# Substitutions in an antibody Fv against an actinomycete carrier domain

The target was a carrier domain-containing protein from Actinomycetes.

Target sequence: MHTWDQRFESLLRAVLHDLPDDQQLTADLDTRAAGLTSLAAVDLLLNIEAAYGISIPEDLLKFESFRTPGALWSLVSLVVDRAADTDIANR

Starting Fv, numbered sequentially along each chain: VH: EVQLVESGGGLVQPGGSLRLSCAASGYTFSIYEINWVRQAPGKGLEWVGDIIWSSGTTNYNQNFKDRFTISRDKSKNTAYLQMNSLRAEDTAVYYCARGADDITLGDVLAYWGQGTLVTVSS VL: DIQMTQSPSSLSASVGDRVTITCRASESVTYSRFSFLNWFQQKPGKAPKLLIYSASKLQSGVPSRFSGSGSGTDFTLTISSLQPEDFATYYCHQPMSTVGAFGQGTKVEIK

Here is the predicted structure of the unmutated complex.
């Protein structure tokens, strides 16, 4: 069982053109080896931001964050958690 | 420091073949893509194609797709441009260039080699 | 495919002049908050050197007299006070398509 939801899985598979449908999307998969391009990573970023209602800070937008599904999910989770914490503090 | 060194250029007759090499150093295997760009004498820059280092996936300028092939050898940190059925208009300096790591830059050609001259002449 | 057209094709200028070069894309190269437009400088016999990336961001080691602006289809490279080492050919570049990735170039010559 992977640590992310099905929406993240679907968004990521949509840009991994060289990943076979029957291969598991693992947390340590090399996304470049699975076909992720620099422009497709931008598409993925924007779709993630829309799906999770977040805006990822520009200083976190490095290819290293997109290198594996686990690293990307950790970044998304961190930003989602920051947004939730800000909402609590403002109440 | 990142360094790219092209080699294999020279004089070749029309219809001939030539393989260029792009030897890379000064960085880890985490690079994204190696690009080939050419420049005919007195002319502008023309993108030839690229290769994603990890997967070996290639993209080509359609003008070259049937005659040029890009490959790489991970063990030698080297990319190749195989040019077949060469024509006089293929006379150019051929550069390799590495894209940037940061996705906010897109495919930025931040690192270039010195170029290698290919002359196609009878 | 996105075609890149630079203007002018060449210009003559003196040291100290303000120089402006434009680049027009046949389709937008701005995608959300990201502009995929780079500027290169090339001197004779040398490889191109990256000056500006993402339309307006200055590459490390490039003098601050160079600046870029624009979005969508229209972009500008500005040299605020031309120096002797700035006489070169300048190219715009978009990485979004496989054909027409580079503009045709703008040669900046000493007057």
């Amino acid at each position: 069982m992977h640590t992310w939801d099905q929406r993240f899985e679907s968004l990521l598979r949509a840009v991994l053109h060289d990943l076979p449908d029957d291969q598991q999307l693992t947390a340590d998969l090399d996304t470049r080896a699975a076909g992720l391009t620099s422009l497709a990573a931008v598409d993925l970023l924007l779709n993630i931001e829309a799906a999770y209602g977040i805006s990822i800070p520009e200083d976190l937008l490095k290819f290293e964050s997109f290198r594996t599904p686990g690293a990307l999910w950790s970044l998304v989770s961190l930003v989602v958690d920051r947004a939730a914490d800000t909402d609590i503090a403002n109440r | 420091e990142v360094q790219l060194v092209e080699s294999g250029g020279g004089l070749v007759q029309p219809g001939g073949s030539l393989r260029l090499s792009c030897a890379a150093s000064g960085y880890t295997f985490s690079i994204y893509e190696i690009n080939w760009v050419r420049q005919a004498p007195g002319k502008g820059l023309e993108w030839v194609g690229d290769i994603i280092w990890s997967s070996g996936t290639t993209n080509y300028n359609q003008n070259f797709k049937d005659r040029f092939t890009i490959s790489r050898d991970k063990s030698k940190n080297t990319a190749y441009l195989q040019m077949n059925s060469l024509r006089a208009e293929d006379t150019a300096v051929y550069y390799c260039a590495r894209g940037a790591d940061d996705i906010t830059l897109g495919d930025v050609l931040a690192y270039w080699g010195q170029g290698t001259l290919v002359t196609v002449s009878s | 495919d996105i075609q890149m057209t630079q203007s002018p094709s060449s210009l003559s200028a003196s040291v100290g002049d303000r120089v402006t070069i434009t680049c027009r894309a046949s389709e937008s190269v701005t995608y959300s908050r990201f502009s995929f437009l780079n500027w290169f400088q090339q001197k004779p016999g040398k490889a191109p050197k990256l000056l500006i990336y993402s339309a307006s961001k200055l590459q490390s080691g490039v003098p601050s007299r160079f600046s870029g602006s624009g979005s969508g289809t229209d972009f500008t490279l500005t040299i605020s006070s031309l120096q002797p080492e700035d006489f070169a050919t300048y190219y715009c570049h978009q990485p979004m398509s496989t054909v027409g990735a580079f503009g045709q170039g703008t040669k900046v010559e000493i007057k």

All structures were predicted, and effects on binding were inferred from their interface scores rather than measured.

## 1. VH Y32K and E33I

In CDR-H1, VH Tyr32 lay against the target's Arg32 and Phe63, while VH Glu33 formed a salt bridge with Arg32. Replacing both was predicted to be harmful. No reliable binding pose emerged, perhaps because a positive charge had been added near the arginine just as its acidic partner was removed.

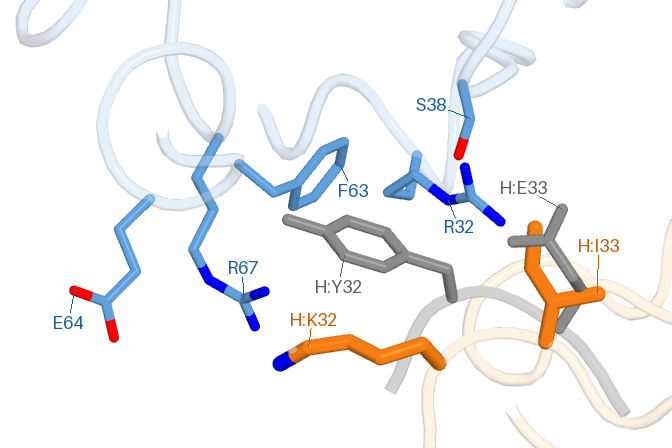
VH Y32K and E33I overlaid on the parent's pose near target Arg32 and Phe63, with old side chains gray, new ones orange and target residues blue. Each close-up shows one of several predicted models, with close polar atoms joined by dashes; the text goes by what most predictions agree on, which may be fewer bonds.

## 2. VH S55Y with VL R33I and P95D

VH Ser55 touched target Ala33, VL Arg33 paired with target Glu49, and VL Pro95 grazed target Leu39. Predicted binding was far weaker. The variant could not be placed confidently, leaving the cause open, although isoleucine could not have kept the salt bridge.

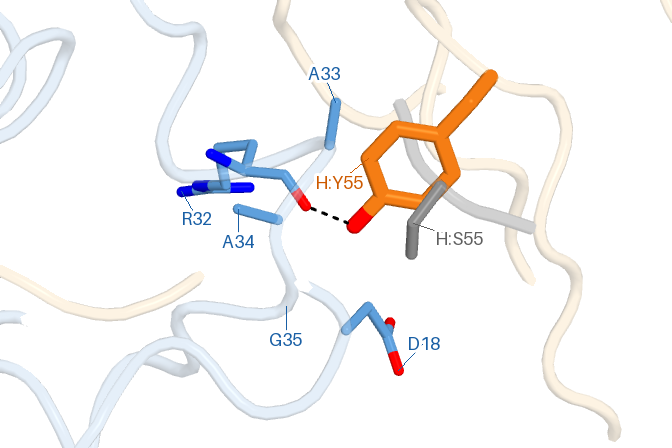
VH S55Y near target Asp18, Arg32 and Ala33.

## 3. VH Y32K, D101R and T104D

Besides VH Tyr32, this variant changed two CDR-H3 residues: Asp101, hydrogen-bonded backbone to backbone with target Phe63, and Thr104, which rested on target Leu61. It was far inferior by the score and gave no dependable pose. Charged replacements may have suited this largely hydrophobic patch poorly.

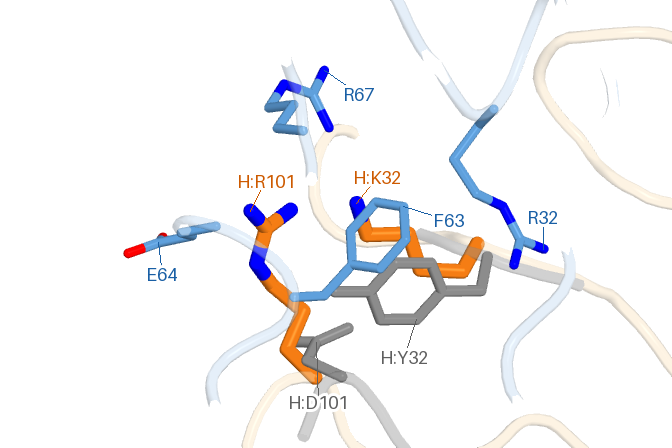
VH Y32K and D101R overlaid on the parent's pose near target Arg32, Phe63 and Glu64.

## 4. VH T104W and VL Y31D

VH Thr104 contacted target Leu61. In CDR-L1, VL Tyr31 covered the target's Val42, Asp43 and Leu46 and hydrogen-bonded to Asp43.

The pair was predicted to be harmless but no help, and the parent stayed. The tryptophan spread across target Ala41, Leu61, Lys62, Phe63 and Phe66, but VH Ile103 lost both phenylalanines, and the aspartate touched only Leu46. Gains and losses may have cancelled.

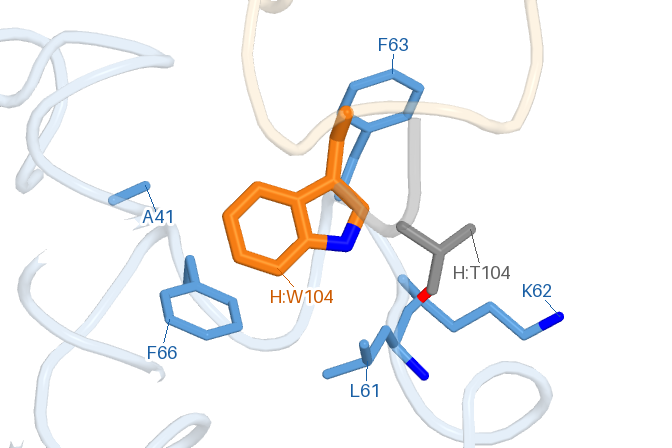
VH T104W near target Leu61, Phe63 and Phe66, with the parent overlaid on the variant's pose.

## 5. VH I103F and VL Y31R

VH Ile103 sat against target Phe63 and Phe66, and VL Tyr31 lay on the helix bearing target Asp43. Predicted binding was stronger, and this variant became the parent.

VH Phe103 kept both aromatic partners and also reached target Leu61 and Lys62. VL Arg31 traded the tyrosine's packing for a salt bridge with Asp43. Broader hydrophobic coverage and charge pairing were both plausible causes, but they arrived together.

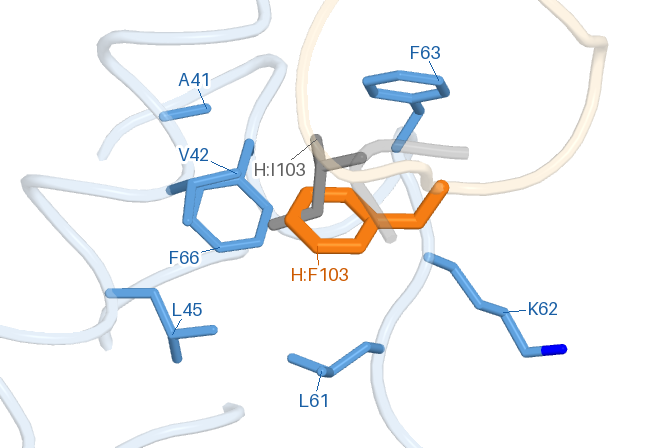
VH I103F among target Leu61, Lys62, Phe63 and Phe66.

## 6. VH I52L and VL R31Y

VH Ile52, in CDR-H2, fitted against the target loop at Gly35 and Thr37, and VL Arg31 paired with target Asp43. This variant was inferior by the score. The leucine touched target Arg32 and Gly35 but left Thr37, while the restored tyrosine reached only target Leu46. Either the altered loop fit or the missing salt bridge could have been responsible.

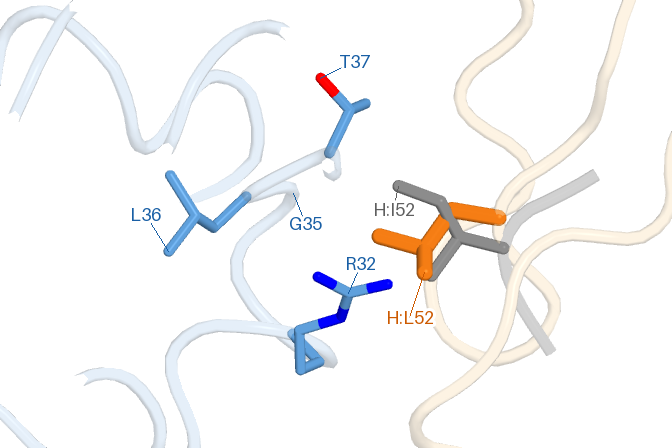
VH I52L near target Arg32, Gly35 and Thr37.

## 7. VH E33Q and F103Y with VL R33I

VH Glu33 engaged target Arg32 and Ser38, and VH Phe103 covered the patch around target Phe63. VL Arg33 bonded to target Glu49 and the Ile56 backbone.

Together these substitutions were predicted to be very harmful. The pose shifted: the glutamine made no stable contact, the tyrosine left Leu61 and Lys62 for Arg32, and the isoleucine lay on target Glu58 and Leu61. Losing salt bridges from both chains may have let the Fv slide.

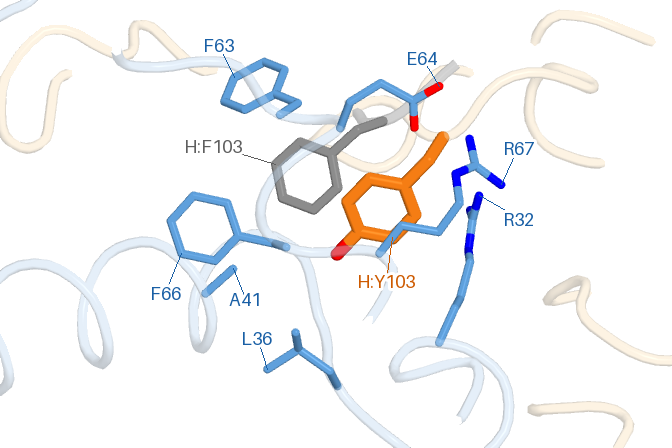
VH F103Y near target Arg32, Phe63 and Phe66, with the parent overlaid on the variant's pose.

## 8. VL R31G and R33I

The two CDR-L1 arginines formed salt bridges with target Asp43 and Glu49, respectively. Without them, predicted binding was much weaker, and no trustworthy pose was found. Since nothing else changed, this implicated the pair, probably as charge partners for the acidic helix.

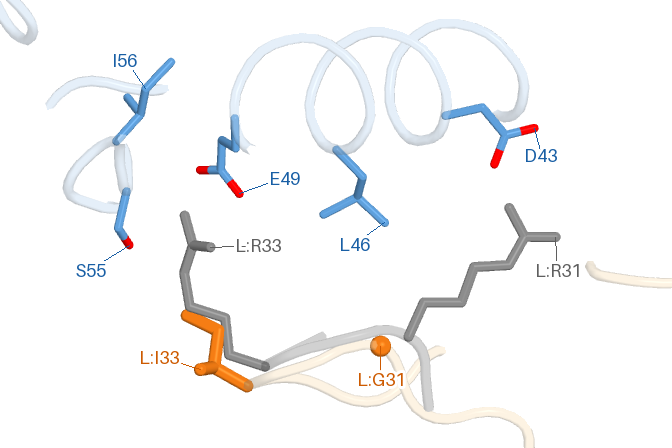
VL R31G and R33I overlaid on the parent's pose near target Asp43, Glu49 and Ile56.

## 9. VH I31W and VL R33L

The backbone of VH Ile31 hydrogen-bonded to target Arg32, while VL Arg33 held target Glu49 and Ile56. By the score, the variant was far inferior. The tryptophan kept the backbone bond and added packing on target Phe63 and Arg67, but the leucine found no lasting partner. Loss of VL Arg33 was the likelier cause, as it recurred in variants 2, 7 and 8.

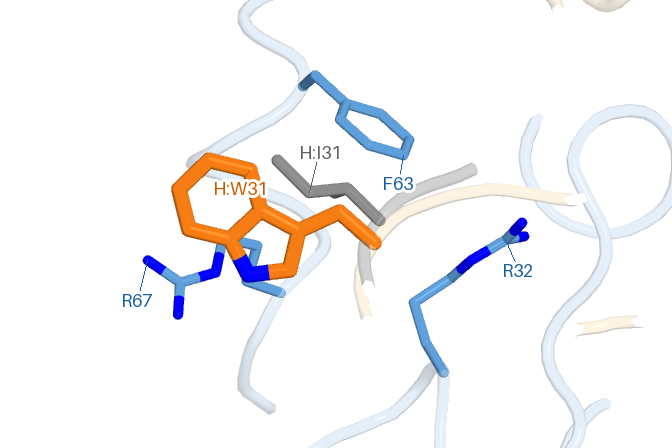
VH I31W near target Arg32, Phe63 and Arg67.

## 10. VH I31Y, S55D and F103I

VH Ile31 bonded to target Arg32, VH Ser55 touched target Ala33, and VH Phe103 spanned target Leu61, Lys62, Phe63 and Phe66. The combination was predicted to be harmful.

Although the tyrosine gained a hydrogen bond to target Arg67, the aspartate sat close to target Asp18, which lost its bond to VH Thr57. The isoleucine gained target Ala41 but gave up Leu61 and Lys62. Charge repulsion and reduced coverage may both have contributed.

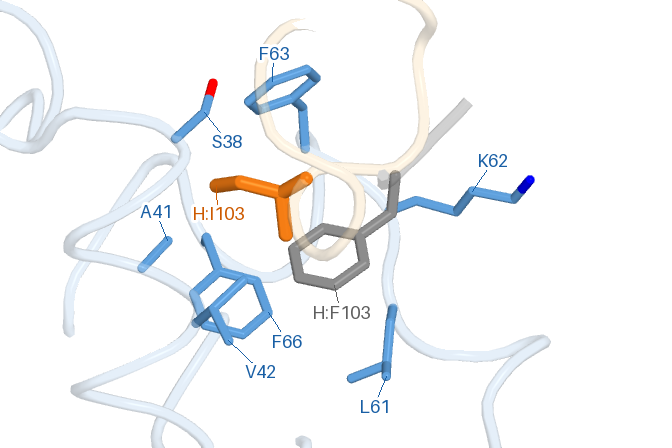
VH F103I near target Ala41, Leu61, Phe63 and Phe66.

## 11. VH T57M, F103L and L105V

VH Thr57 hydrogen-bonded to target Asp18, VH Phe103 occupied the hydrophobic patch, and VH Leu105 touched target Val42. Predicted binding was about the same, so the parent was retained.

The methionine and valine made little contact, but VH Leu103 reached target Ala41, Val42, Leu45, Leu61, Phe63 and Phe66. This may have offset the losses, and suggested that an aromatic ring was not essential there.

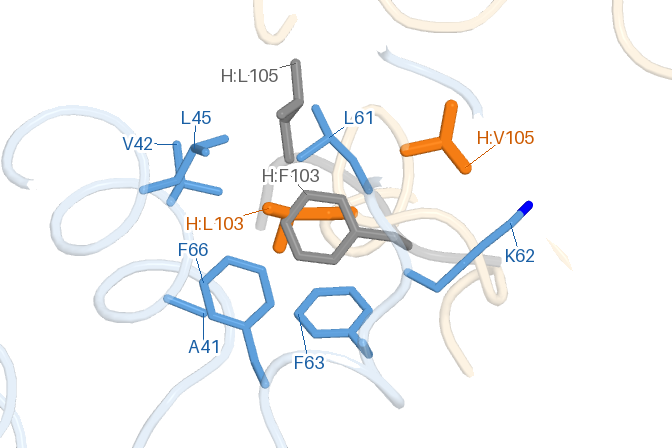
VH F103L and L105V near target Val42, Leu45, Leu61 and Phe63.

## 12. VH A100G, T104L and A110T

VH Ala100 only brushed target Phe63, VH Thr104 lightly touched target Val42 and Phe63, and VH Ala110 had no consistent contact. The variant was superior by the score, and all three substitutions were carried forward.

The leucine packed against target Glu58, while the other two added no contacts. VH Phe103 gained target Ala41, and VH Ser55 bonded to target Asp18. VH Glu33 lost its salt bridge with target Arg32 but gained packing on Thr37. The contacts offered no single explanation, though CDR-H3 may have settled differently.

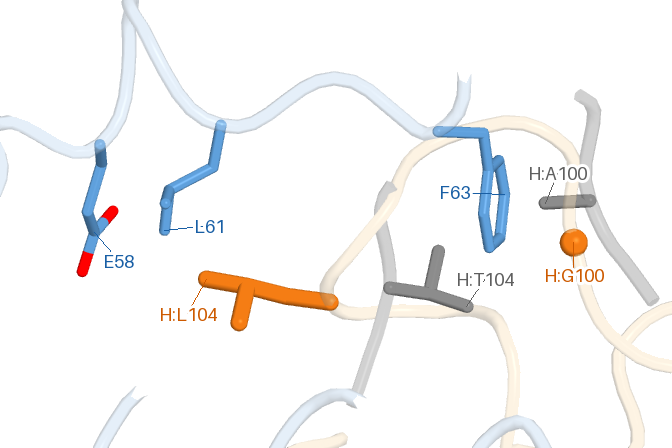
VH T104L and A100G near target Glu58, Leu61 and Phe63.

## 13. VH I52F and D102T

VH Ile52 rested on target Gly35 and Thr37, and VH Asp102 skimmed target Phe63. Predicted binding became far weaker. The threonine remained peripheral, and the new phenylalanine left the loop for target Arg32. VH Glu33 lost Thr37, and VH Phe103 lost Phe63. As with the earlier leucine, the replacement may have lacked isoleucine's fit against the loop.

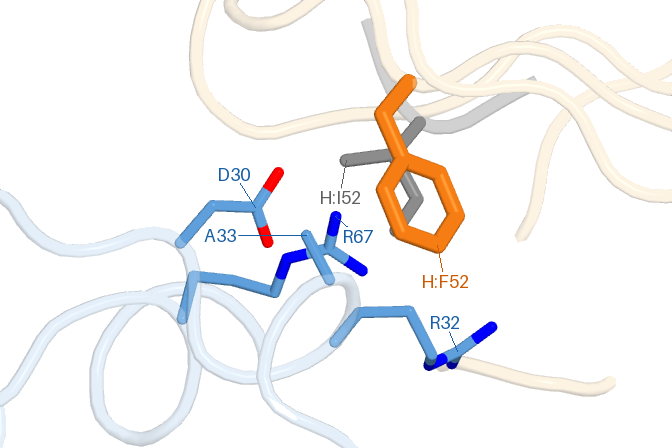
VH I52F near target Arg32 and Ala33, with the parent overlaid on the variant's pose.

## 14. VH E33D, G99K and D107H

VH Glu33 touched target Thr37 and hydrogen-bonded to Ser38, VH Gly99 had no regular partner, and VH Asp107 lay against target Ser38 and Leu39. These substitutions were predicted to be very harmful.

The Fv moved, pulling VH Ile52 off the target loop. The shorter aspartate paired with target Arg32 instead of Ser38, which the histidine hydrogen-bonded and the lysine grazed. Shortening the acid and crowding this area may have disturbed the fit.

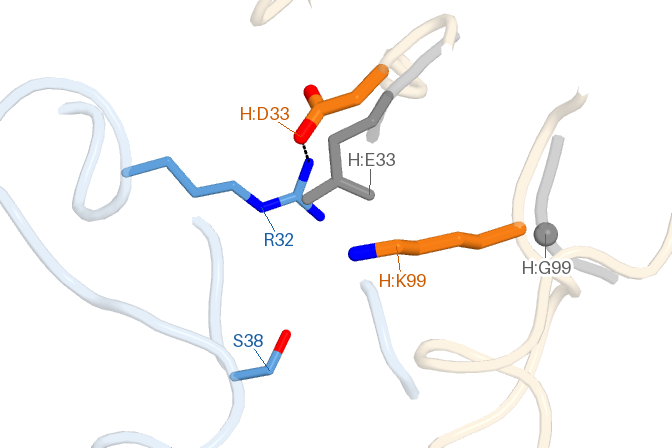
VH E33D and G99K near target Arg32 and Ser38, with the parent overlaid on the variant's pose.

## 15. VH S55K and VL F34W

VH Ser55 hydrogen-bonded to target Asp18 and touched Ala33, while VL Phe34 nestled against target Val42, Leu45 and Leu46. This pair was inferior by the score. The lysine bonded to the Ala33 backbone rather than pairing with Asp18, and the tryptophan lost Leu45. Both may have been too large for their sites.

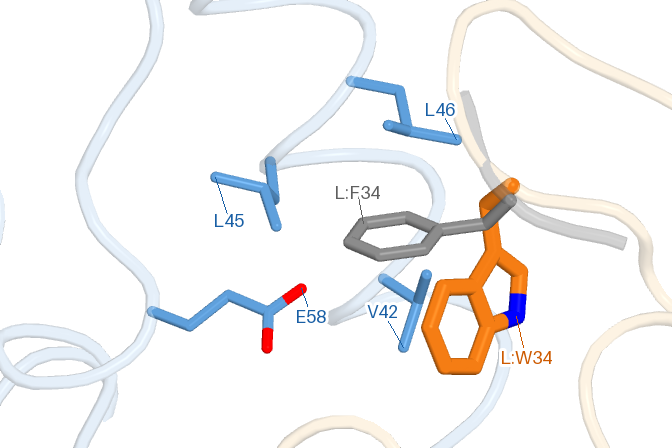
VL F34W near target Val42, Leu45 and Leu46.

## What the target wants from a binder

Variant 12 was the best design, combining VH A100G, I103F, T104L and A110T with VL Y31R. It was far superior to the start by the score, and its interface was predicted with confidence.

Final sequence: VH: EVQLVESGGGLVQPGGSLRLSCAASGYTFSIYEINWVRQAPGKGLEWVGDIIWSSGTTNYNQNFKDRFTISRDKSKNTAYLQMNSLRAEDTAVYYCARGGDDFLLGDVLTYWGQGTLVTVSS VL: DIQMTQSPSSLSASVGDRVTITCRASESVTRSRFSFLNWFQQKPGKAPKLLIYSASKLQSGVPSRFSGSGSGTDFTLTISSLQPEDFATYYCHQPMSTVGAFGQGTKVEIK

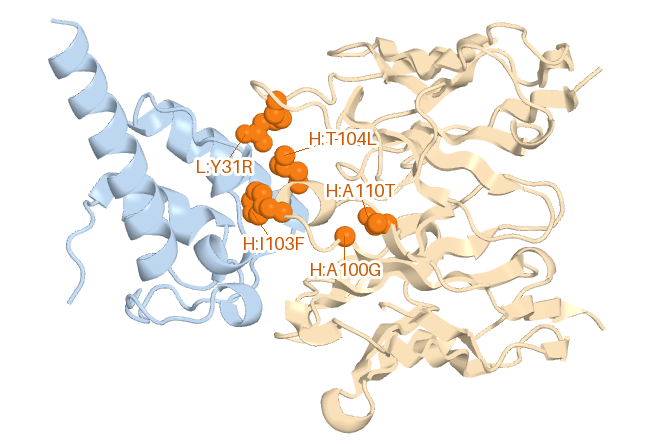
The final complex, with the target pale blue, the binder pale orange and side chains that differ from the start as orange spheres.

The predictions favored hydrophobic coverage flanked by complementary charges. The target patch around Leu61, Phe63 and Phe66 suited phenylalanine, or possibly leucine, at VH 103, with VH Tyr32 alongside. Target Val42, Leu45 and Leu46 suited VL Phe34. Arginines at VL 31 and 33 matched target Asp43 and Glu49, and VL Lys57, never varied, paired with Glu58.

Around target Gly35, Thr37 and Ser38, the predictions favored isoleucine at VH 52 and glutamate at VH 33, whose Ser38 hydrogen bonds outlasted its salt bridge. Small hydroxyl side chains at VH 55 and 57 suited target Asp18.

Above all, the predictions disfavored losing VL Arg33. They also argued against lysine at VH 32, an acid facing target Asp18, and extra bulk at VH 52, VH 55 or VL 34. Because every variant combined substitutions, each single-position preference remained an inference.